# Design review: a minibinder for a bacterial COQ10 START domain protein

The binder covers a largely nonpolar surface on the target, a bacterial coenzyme Q-binding protein COQ10 START domain-containing protein. Hydrophobic side chains on and beside a helix form one part of the site, a glycine-containing loop offers exposed backbone, and neighbouring strands add charged residues.

Target sequence: MPRIEKSVSVNAPAEKLFEVLQQAESFAQFLPHARNVQVLERTENGVLVEWEVIAPGVGMPVRWKSRHTIDAANHRVTMQPEGDSLVKLNGEWRVEPEGAGSKLAAILDYEANVPPMFASLAQNAVNTIIQDWLNGFKQRAEG

The starting design is a 72-residue minibinder that meets this surface with two helices.

Starting sequence: MSEEELTERLIRELEEIIRHALDFLDYFKRVLEELEDEEEAEEAREFAILVLRGRIAYAEEVVRDYLRALRQ

Structure prediction before any mutation:
Amino acid sequence: MPRIEKSVSVNAPAEKLFEVLQQAESFAQFLPHARNVQVLERTENGVLVEWEVIAPGVGMPVRWKSRHTIDAANHRVTMQPEGDSLVKLNGEWRVEPEGAGSKLAAILDYEANVPPMFASLAQNAVNTIIQDWLNGFKQRAEG
Amino acid sequence: MSEEELTERLIRELEEIIRHALDFLDYFKRVLEELEDEEEAEEAREFAILVLRGRIAYAEEVVRDYLRALRQ
Repeated sequence: MPRIEKSVSVNAPAEKLFEVLQQAESFAQFLPHARNVQVLERTENGVLVEWEVIAPGVGMPVRWKSRHTIDAANHRVTMQPEGDSLVKLNGEWRVEPEGAGSKLAAILDYEANVPPMFASLAQNAVNTIIQDWLNGFKQRAEG
Repeated sequence: MSEEELTERLIRELEEIIRHALDFLDYFKRVLEELEDEEEAEEAREFAILVLRGRIAYAEEVVRDYLRALRQ
């Protein structure tokens, strides 16, 4: 299962960035490639979300359900896939203080149910999406 | 959003759909040129058809959203 570890420095306090990570109902407004993000269920510890993403290089909608779990003590939001889908993302977004600002890290594993000859296309799409999402969260928090 | 702004958005979205289609086609052609195994070629064609059907559905959604927005 391929793993992605990427990070970005954010010119905003960790607490503000962590709040941005929790606002799933707003994600489609500022996250690139995210056409729709719908909160299906709320719990004390997080939300169940349905993502609809237009994958770069492929250009068709990919839909999946993801359980976002909030770990406030560690400034961490985890994502666990629920149900069957072409692409599954599992892992977490983690916020750390960094001077007067913060650092956002994505630590994610992905599965892409695609034929082997398209594996590179899928890998490139996922890497592009995660990098652009890091930048999207950064810009929203700094804004 | 003004009718002009909605139309500009529609055009951008359709241009993006076309660009993705051309990029995918280039990738698919290279895949077919490199494959020697007929079973792998069949898998590639089946996936390309899946992608094409997904793109058609998406383009229809884009047009439908535009028409809905014009209603108001």

Binder Phe24, Tyr27, Ala44 and Phe47 gather around target Phe118. Binder His20 and Arg55 meet the target's Pro56–Gly59 stretch, while binder Glu61 and Asp65 form salt bridges with target Arg35.

All structures here, and all effects on binding, are computed rather than measured. Each trial is compared with the parent sequence, meaning the best design up to that point.

## Trial 1: p.Tyr27Trp/p.Ala44Leu

With p.Tyr27Trp/p.Ala44Leu, predicted binding is greatly reduced. In the parent sequence, binder Tyr27 hydrogen-bonds to the backbone of target Met117 and lies against Phe118 and Leu121, while binder Ala44 fits beside target Met117 and Phe118. The variant cannot be placed reliably. Enlarging two residues that face the same patch may overcrowd it.

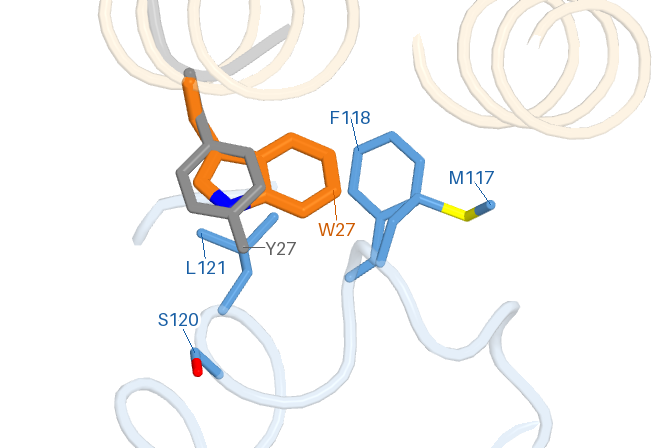
Binder p.Tyr27Trp is overlaid on the parent pose, with the old side chain gray, the new one orange and target Met117, Phe118 and Leu121 blue. Throughout, dashed lines are the polar contacts of just the one model drawn; the description keeps to bonds found in a majority of the models.

## Trial 2: p.Leu35Tyr/p.Tyr58Ile

The p.Leu35Tyr/p.Tyr58Ile variant is expected to be a much weaker binder. Leu35, in the binder's loop, only grazes target Met117, whereas binder Tyr58 covers target Arg35, Ile54 and Pro61. Losing that broad ring is a plausible cause, but the variant has no dependable pose and neither mutation is tested alone.

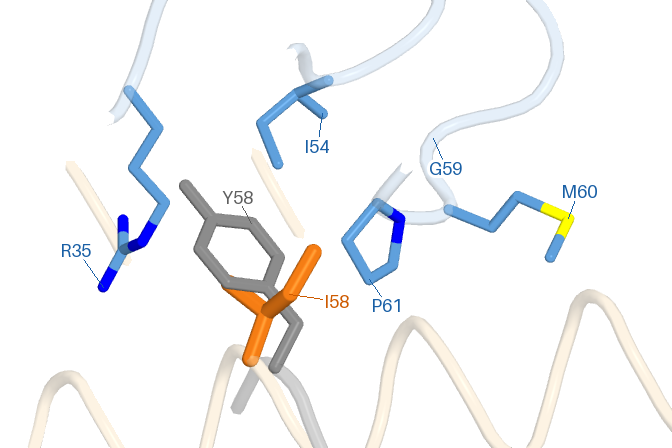
Binder p.Tyr58Ile is shown with target Arg35, Ile54 and Pro61.

## Trial 3: p.Phe47Asp/p.Glu61Leu

Introducing p.Phe47Asp/p.Glu61Leu is predicted to be very harmful. Binder Phe47 normally nestles among target Val114, Pro115 and Phe118, and binder Glu61 pairs with target Arg35 and Arg63. No convincing complex emerges, perhaps because one mutation puts charge into a nonpolar site while the other removes salt bridges.

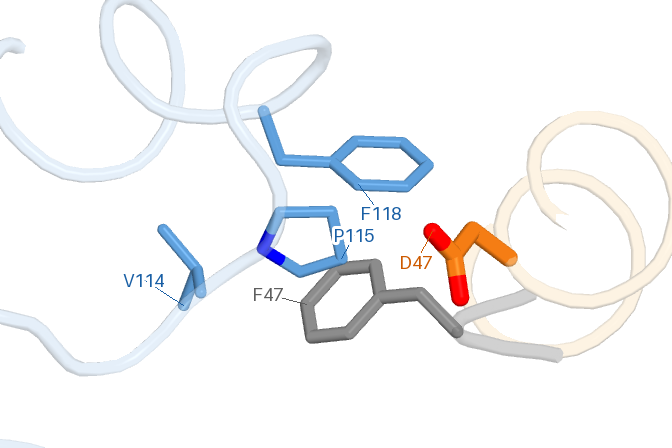
Binder p.Phe47Asp appears beside target Val114, Pro115 and Phe118.

## Trial 4: p.His20Ser/p.Gly54Val

After p.His20Ser/p.Gly54Val, predicted binding is essentially unchanged. Binder His20 rests on target Pro56 and Gly59, whereas serine only brushes the loop. Binder Val54 makes fuller contact with target Met60 and Pro61 than glycine does. The effects may cancel or may both be small, and the parent sequence stays.

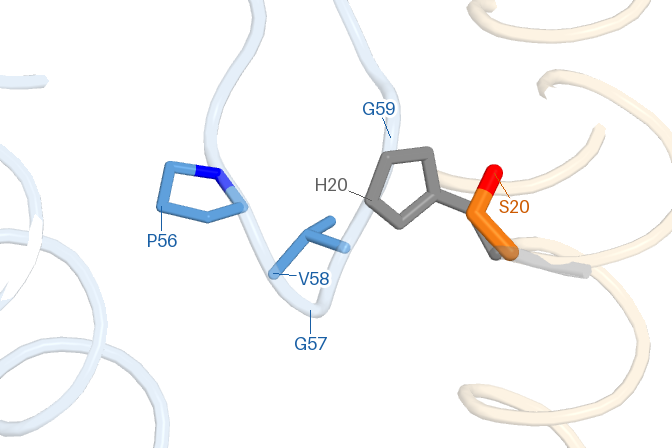
Binder p.His20Ser is drawn with target Pro56 through Gly59.

## Trial 5: p.Phe24Tyr/p.Phe47Tyr

The pair p.Phe24Tyr/p.Phe47Tyr is predicted to diminish binding sharply. Both original binder rings touch target Phe118, the first also reaching target Leu121 and the second Val114 and Pro115. The variant's placement is uncertain. Each mutation adds only a hydroxyl, suggesting that at least one site lacks room or a hydrogen-bonding partner for it.

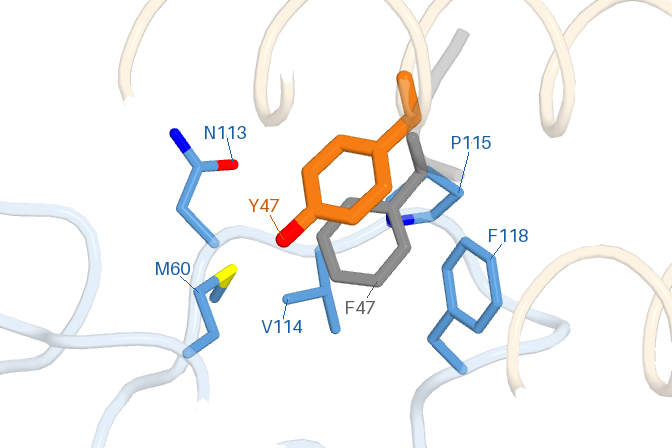
Binder p.Phe47Tyr is shown among target Met60, Val114, Pro115 and Phe118.

## Trial 6: p.His20Asp/p.Val31Ile

With p.His20Asp/p.Val31Ile, predicted binding is improved. On the binder's first helix, Asp20 gives up histidine's contacts with target Pro56 and Gly59 and makes no lasting new ones. Binder Ile31 touches target Met117 as valine does. Its extra carbon may fit better, but the contacts do not explain the gain. Both mutations are carried forward.

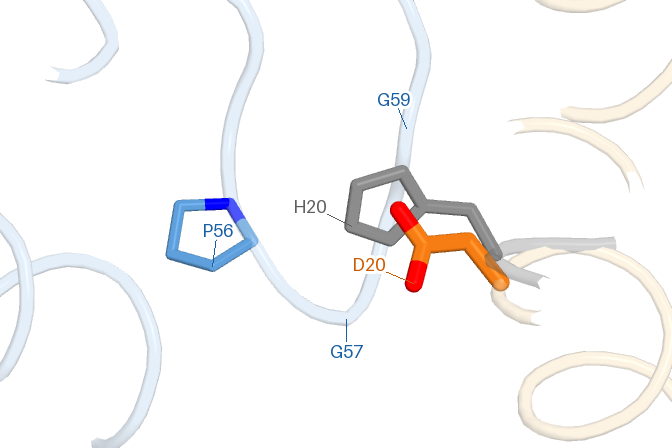
Binder p.His20Asp appears with target Pro56, Gly57 and Gly59.

## Trial 7: p.Asp23Ser/p.Asp65Glu

The combination p.Asp23Ser/p.Asp65Glu is predicted to be harmless, without offering a gain. Neither residue at binder position 23 steadily engages the target. Binder Glu65 preserves the salt bridge to target Arg35, which seems to accept either length of acid here. Neither mutation is kept.

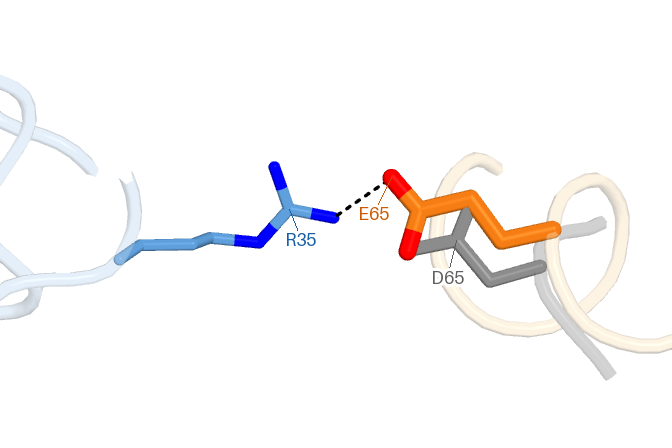
Binder p.Asp65Glu is shown beside target Arg35.

## Trial 8: p.Asp23Ser/p.Tyr27Glu

For p.Asp23Ser/p.Tyr27Glu, predicted binding is about the same. Binder position 23 still has no steady partner. Binder Tyr27 leans on target Phe118 and Leu121, while its replacement scarcely reaches Leu121, so the ring appears dispensable. The parent sequence is retained.

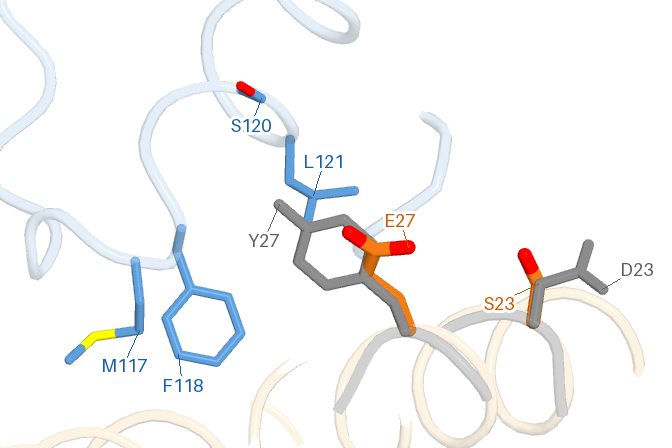
Binder p.Tyr27Glu/p.Asp23Ser is drawn with target Met117, Phe118 and Leu121.

## Trial 9: p.Glu43Asp/p.Glu61Lys

The p.Glu43Asp/p.Glu61Lys variant is expected to be a weaker binder. Binder Asp43 keeps the contact with target Pro115, but binder Lys61 replaces a salt bridge to target Arg35 with a nearby like charge. Repulsion is the likelier explanation, although binder Ala44 also loses touch with target Phe118.

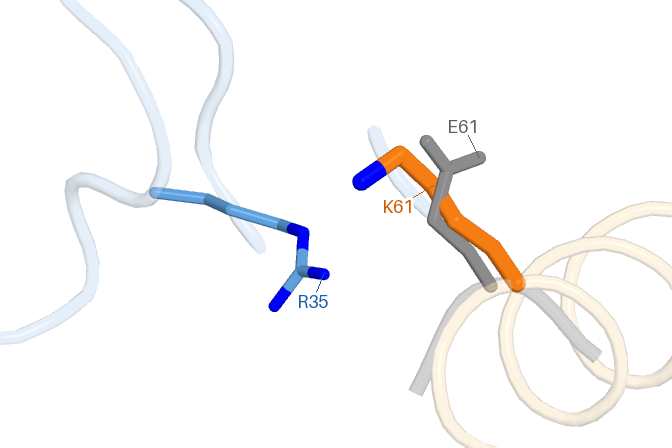
Binder p.Glu61Lys appears next to target Arg35.

## Trial 10: p.Phe47Lys/p.Arg55Tyr

With p.Phe47Lys/p.Arg55Tyr, predicted binding is severely reduced. Lysine brings charge to binder Phe47's nonpolar site, and tyrosine replaces an arginine that hydrogen-bonds to the backbone of target Val58 and touches Gly59. The modelled pose is unreliable. The result resembles the earlier losses of Phe47, though binder Tyr55 may contribute.

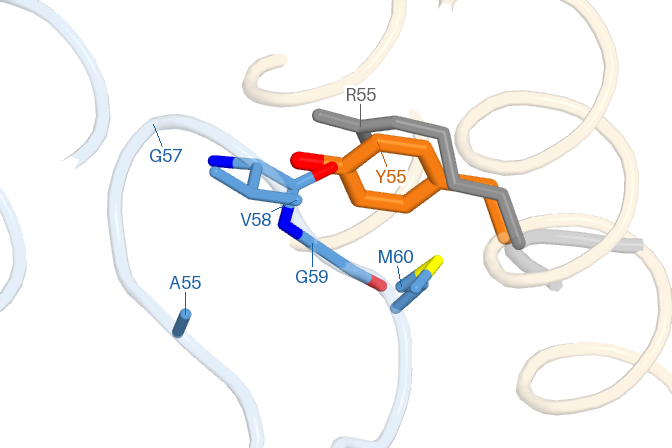
Binder p.Arg55Tyr is overlaid on the parent pose near target Val58, Gly59 and Met60.

## Trial 11: p.Glu15Arg/p.Arg55Ile

The pair p.Glu15Arg/p.Arg55Ile is predicted to boost binding greatly. Binder position 15 has no steady target contact before or after. On the binder's second helix, Ile55 gives up arginine's hydrogen bond to target Val58 and lies against Gly59 and Met60. Binder Asp20 now meets target Gly57 and Val58, hydrogen-bonding to the Gly57 backbone.

Removing the long, charged arginine may let the target loop settle against the binder, although this trial does not separate the mutations. Both enter the parent sequence.

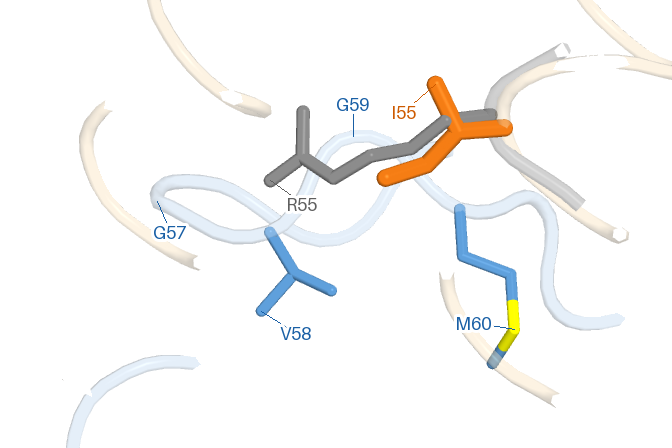
Binder p.Arg55Ile is shown with target Gly57 through Met60.

## Trial 12: p.Phe47Leu/p.Asp65Glu

Introducing p.Phe47Leu/p.Asp65Glu is predicted to be very harmful. Binder Leu47 still reaches target Phe118 but loses Val114 and Pro115. Binder Glu65 keeps its salt bridge to target Arg35 and is tolerated in trial 7, so suspicion falls on the leucine. Hydrophobicity alone seems insufficient without the ring's reach and shape.

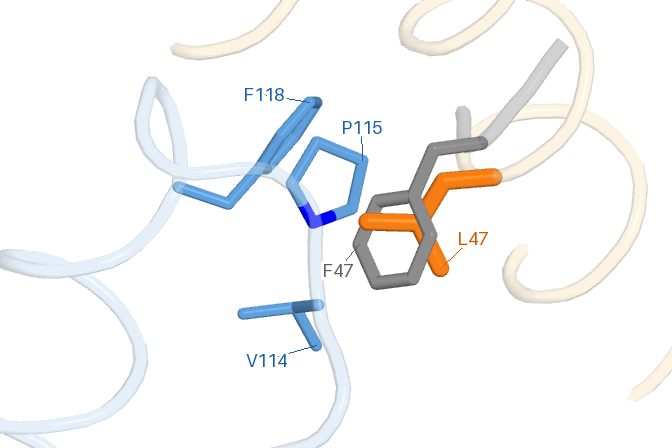
Binder p.Phe47Leu is drawn beside target Val114, Pro115 and Phe118.

## Trial 13: p.Asp20Asn/p.Ile55Gln

After p.Asp20Asn/p.Ile55Gln, predicted binding is roughly unchanged. Binder Asn20 stays against target Val58 and Gly59 but lacks the hydrogen bond to Gly57. Binder Gln55 trades contact with target Gly59 and Met60 for a hydrogen bond to the Val58 backbone. The loop apparently accepts a neutral polar arrangement too. The parent sequence stays.

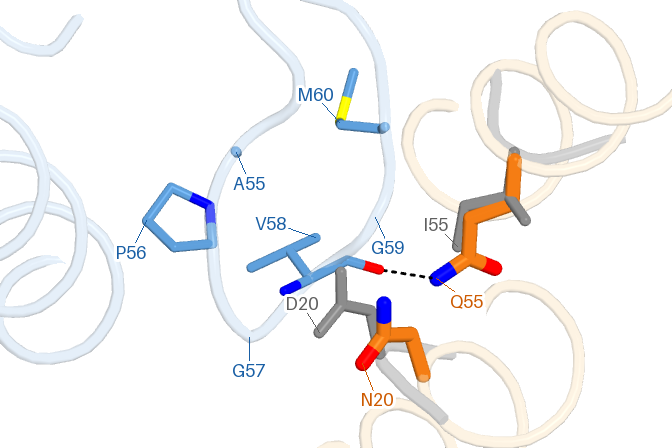
Binder p.Asp20Asn/p.Ile55Gln appears with target Ala55 through Met60.

## Trial 14: p.Ile55Arg/p.Asp65Glu

The combination p.Ile55Arg/p.Asp65Glu is predicted to diminish binding. Binder Arg55 regains its hydrogen bond to target Val58 but lacks isoleucine's contact with Met60, and binder Asp20 loses its hold on target Gly57 and Val58. Binder Glu65 again preserves its salt bridge, which supports the inference that removing arginine accounts for at least part of the gain in trial 11.

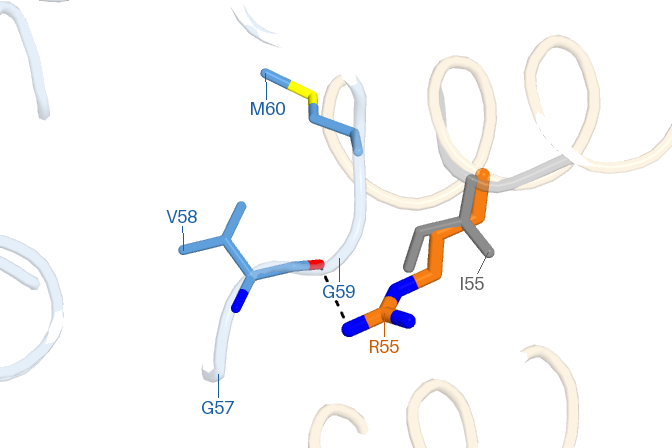
Binder p.Ile55Arg is shown near target Gly57 through Met60.

## Trial 15: p.Asp23Ser/p.Tyr27Glu

On the current parent sequence, p.Asp23Ser/p.Tyr27Glu is predicted to be helpful. Binder Ser23 touches target Gly57, as aspartate does. Binder Glu27 keeps target Leu121 but loses Phe118 and the hydrogen bond to Met117. Elsewhere, the backbones of binder Phe24 and target Gly57 form a hydrogen bond, binder Ile31 reaches target Phe118, and binder Leu35 meets target Met117.

The same pair is neutral in trial 8, so smaller side chains may allow closer seating only once the target loop is engaged. Both mutations are carried forward.

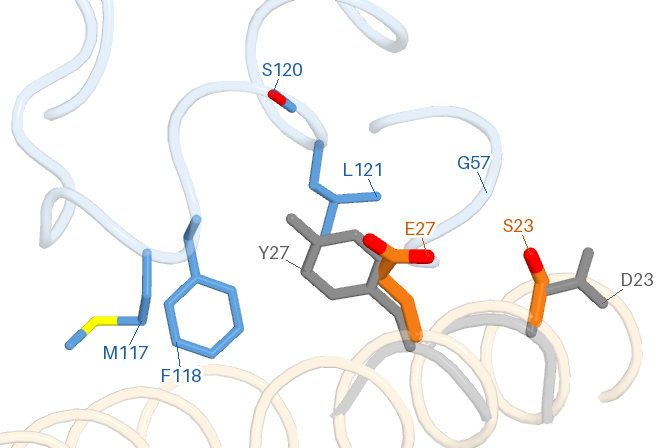
Binder p.Tyr27Glu/p.Asp23Ser is drawn with target Gly57, Met117, Phe118 and Leu121.

## Trial 16: p.Ile31Lys/p.Glu40Asp

The p.Ile31Lys/p.Glu40Asp variant is expected to be a far weaker binder. Binder Lys31 retains target Met117 but loses Phe118, and the shorter binder Asp40 no longer reaches target Met117. The backbone bond between binder Phe24 and target Gly57 also disappears. Charge beside the hydrophobic patch, lost reach, or both could be responsible.

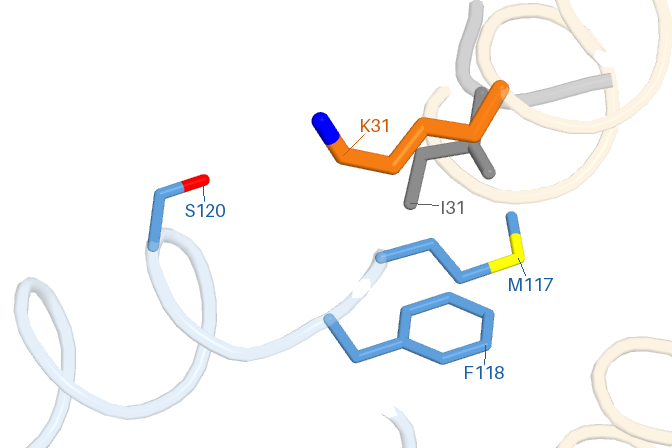
Binder p.Ile31Lys appears beside target Met117, Phe118 and Ser120.

## The resulting design

The best design comes from trial 15 and carries p.Glu15Arg/p.His20Asp/p.Asp23Ser/p.Tyr27Glu/p.Val31Ile/p.Arg55Ile. Its interface is modelled with confidence, and it is expected to be a much stronger binder than the starting design.

Final sequence: MSEEELTERLIRELREIIRDALSFLDEFKRILEELEDEEEAEEAREFAILVLRGIIAYAEEVVRDYLRALRQ

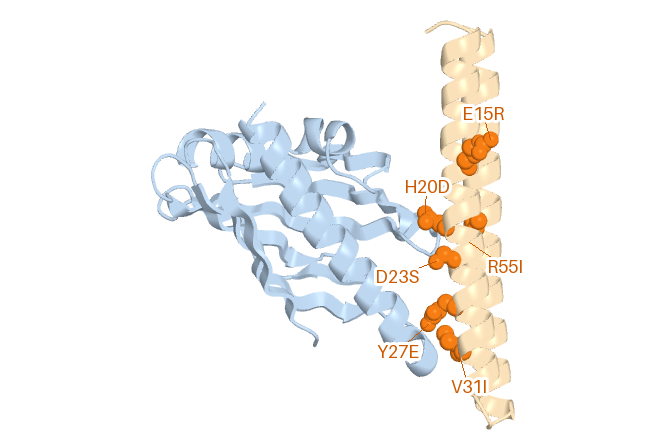
The whole final complex shows the target in pale blue, the binder in pale orange and the side chains that differ from the start as orange spheres.

## What this target wants from a binder

Because the mutations come in pairs, preferences at single positions are inferences. Around target Met117 and Phe118, the predictions favor a closely fitted nonpolar cluster of binder Phe24, Ile31, Ala44 and Phe47. The case is strongest for Phe47, since every variant replacing it is predicted to bind far more weakly, even with leucine or tyrosine. Binder position 27 needs no ring, and glutamate there is favored alongside Ser23 in the later background.

At the target's glycine-containing loop, the predictions favor an uncharged binder residue 55 over arginine, together with hydrogen bonds to the target backbone. Binder Ile55 with Asp20 and Gln55 with Asn20 serve about equally. Near target Arg35, they favor keeping binder Tyr58, an acid at position 61 and either acid at position 65.

The predictions argue against enlarging binder positions 27 and 44 together, adding hydroxyls to both interface phenylalanines, and placing lysine at positions 31, 47 or 61. A pair that is neutral in one background can be worth retesting after the neighbouring interface changes.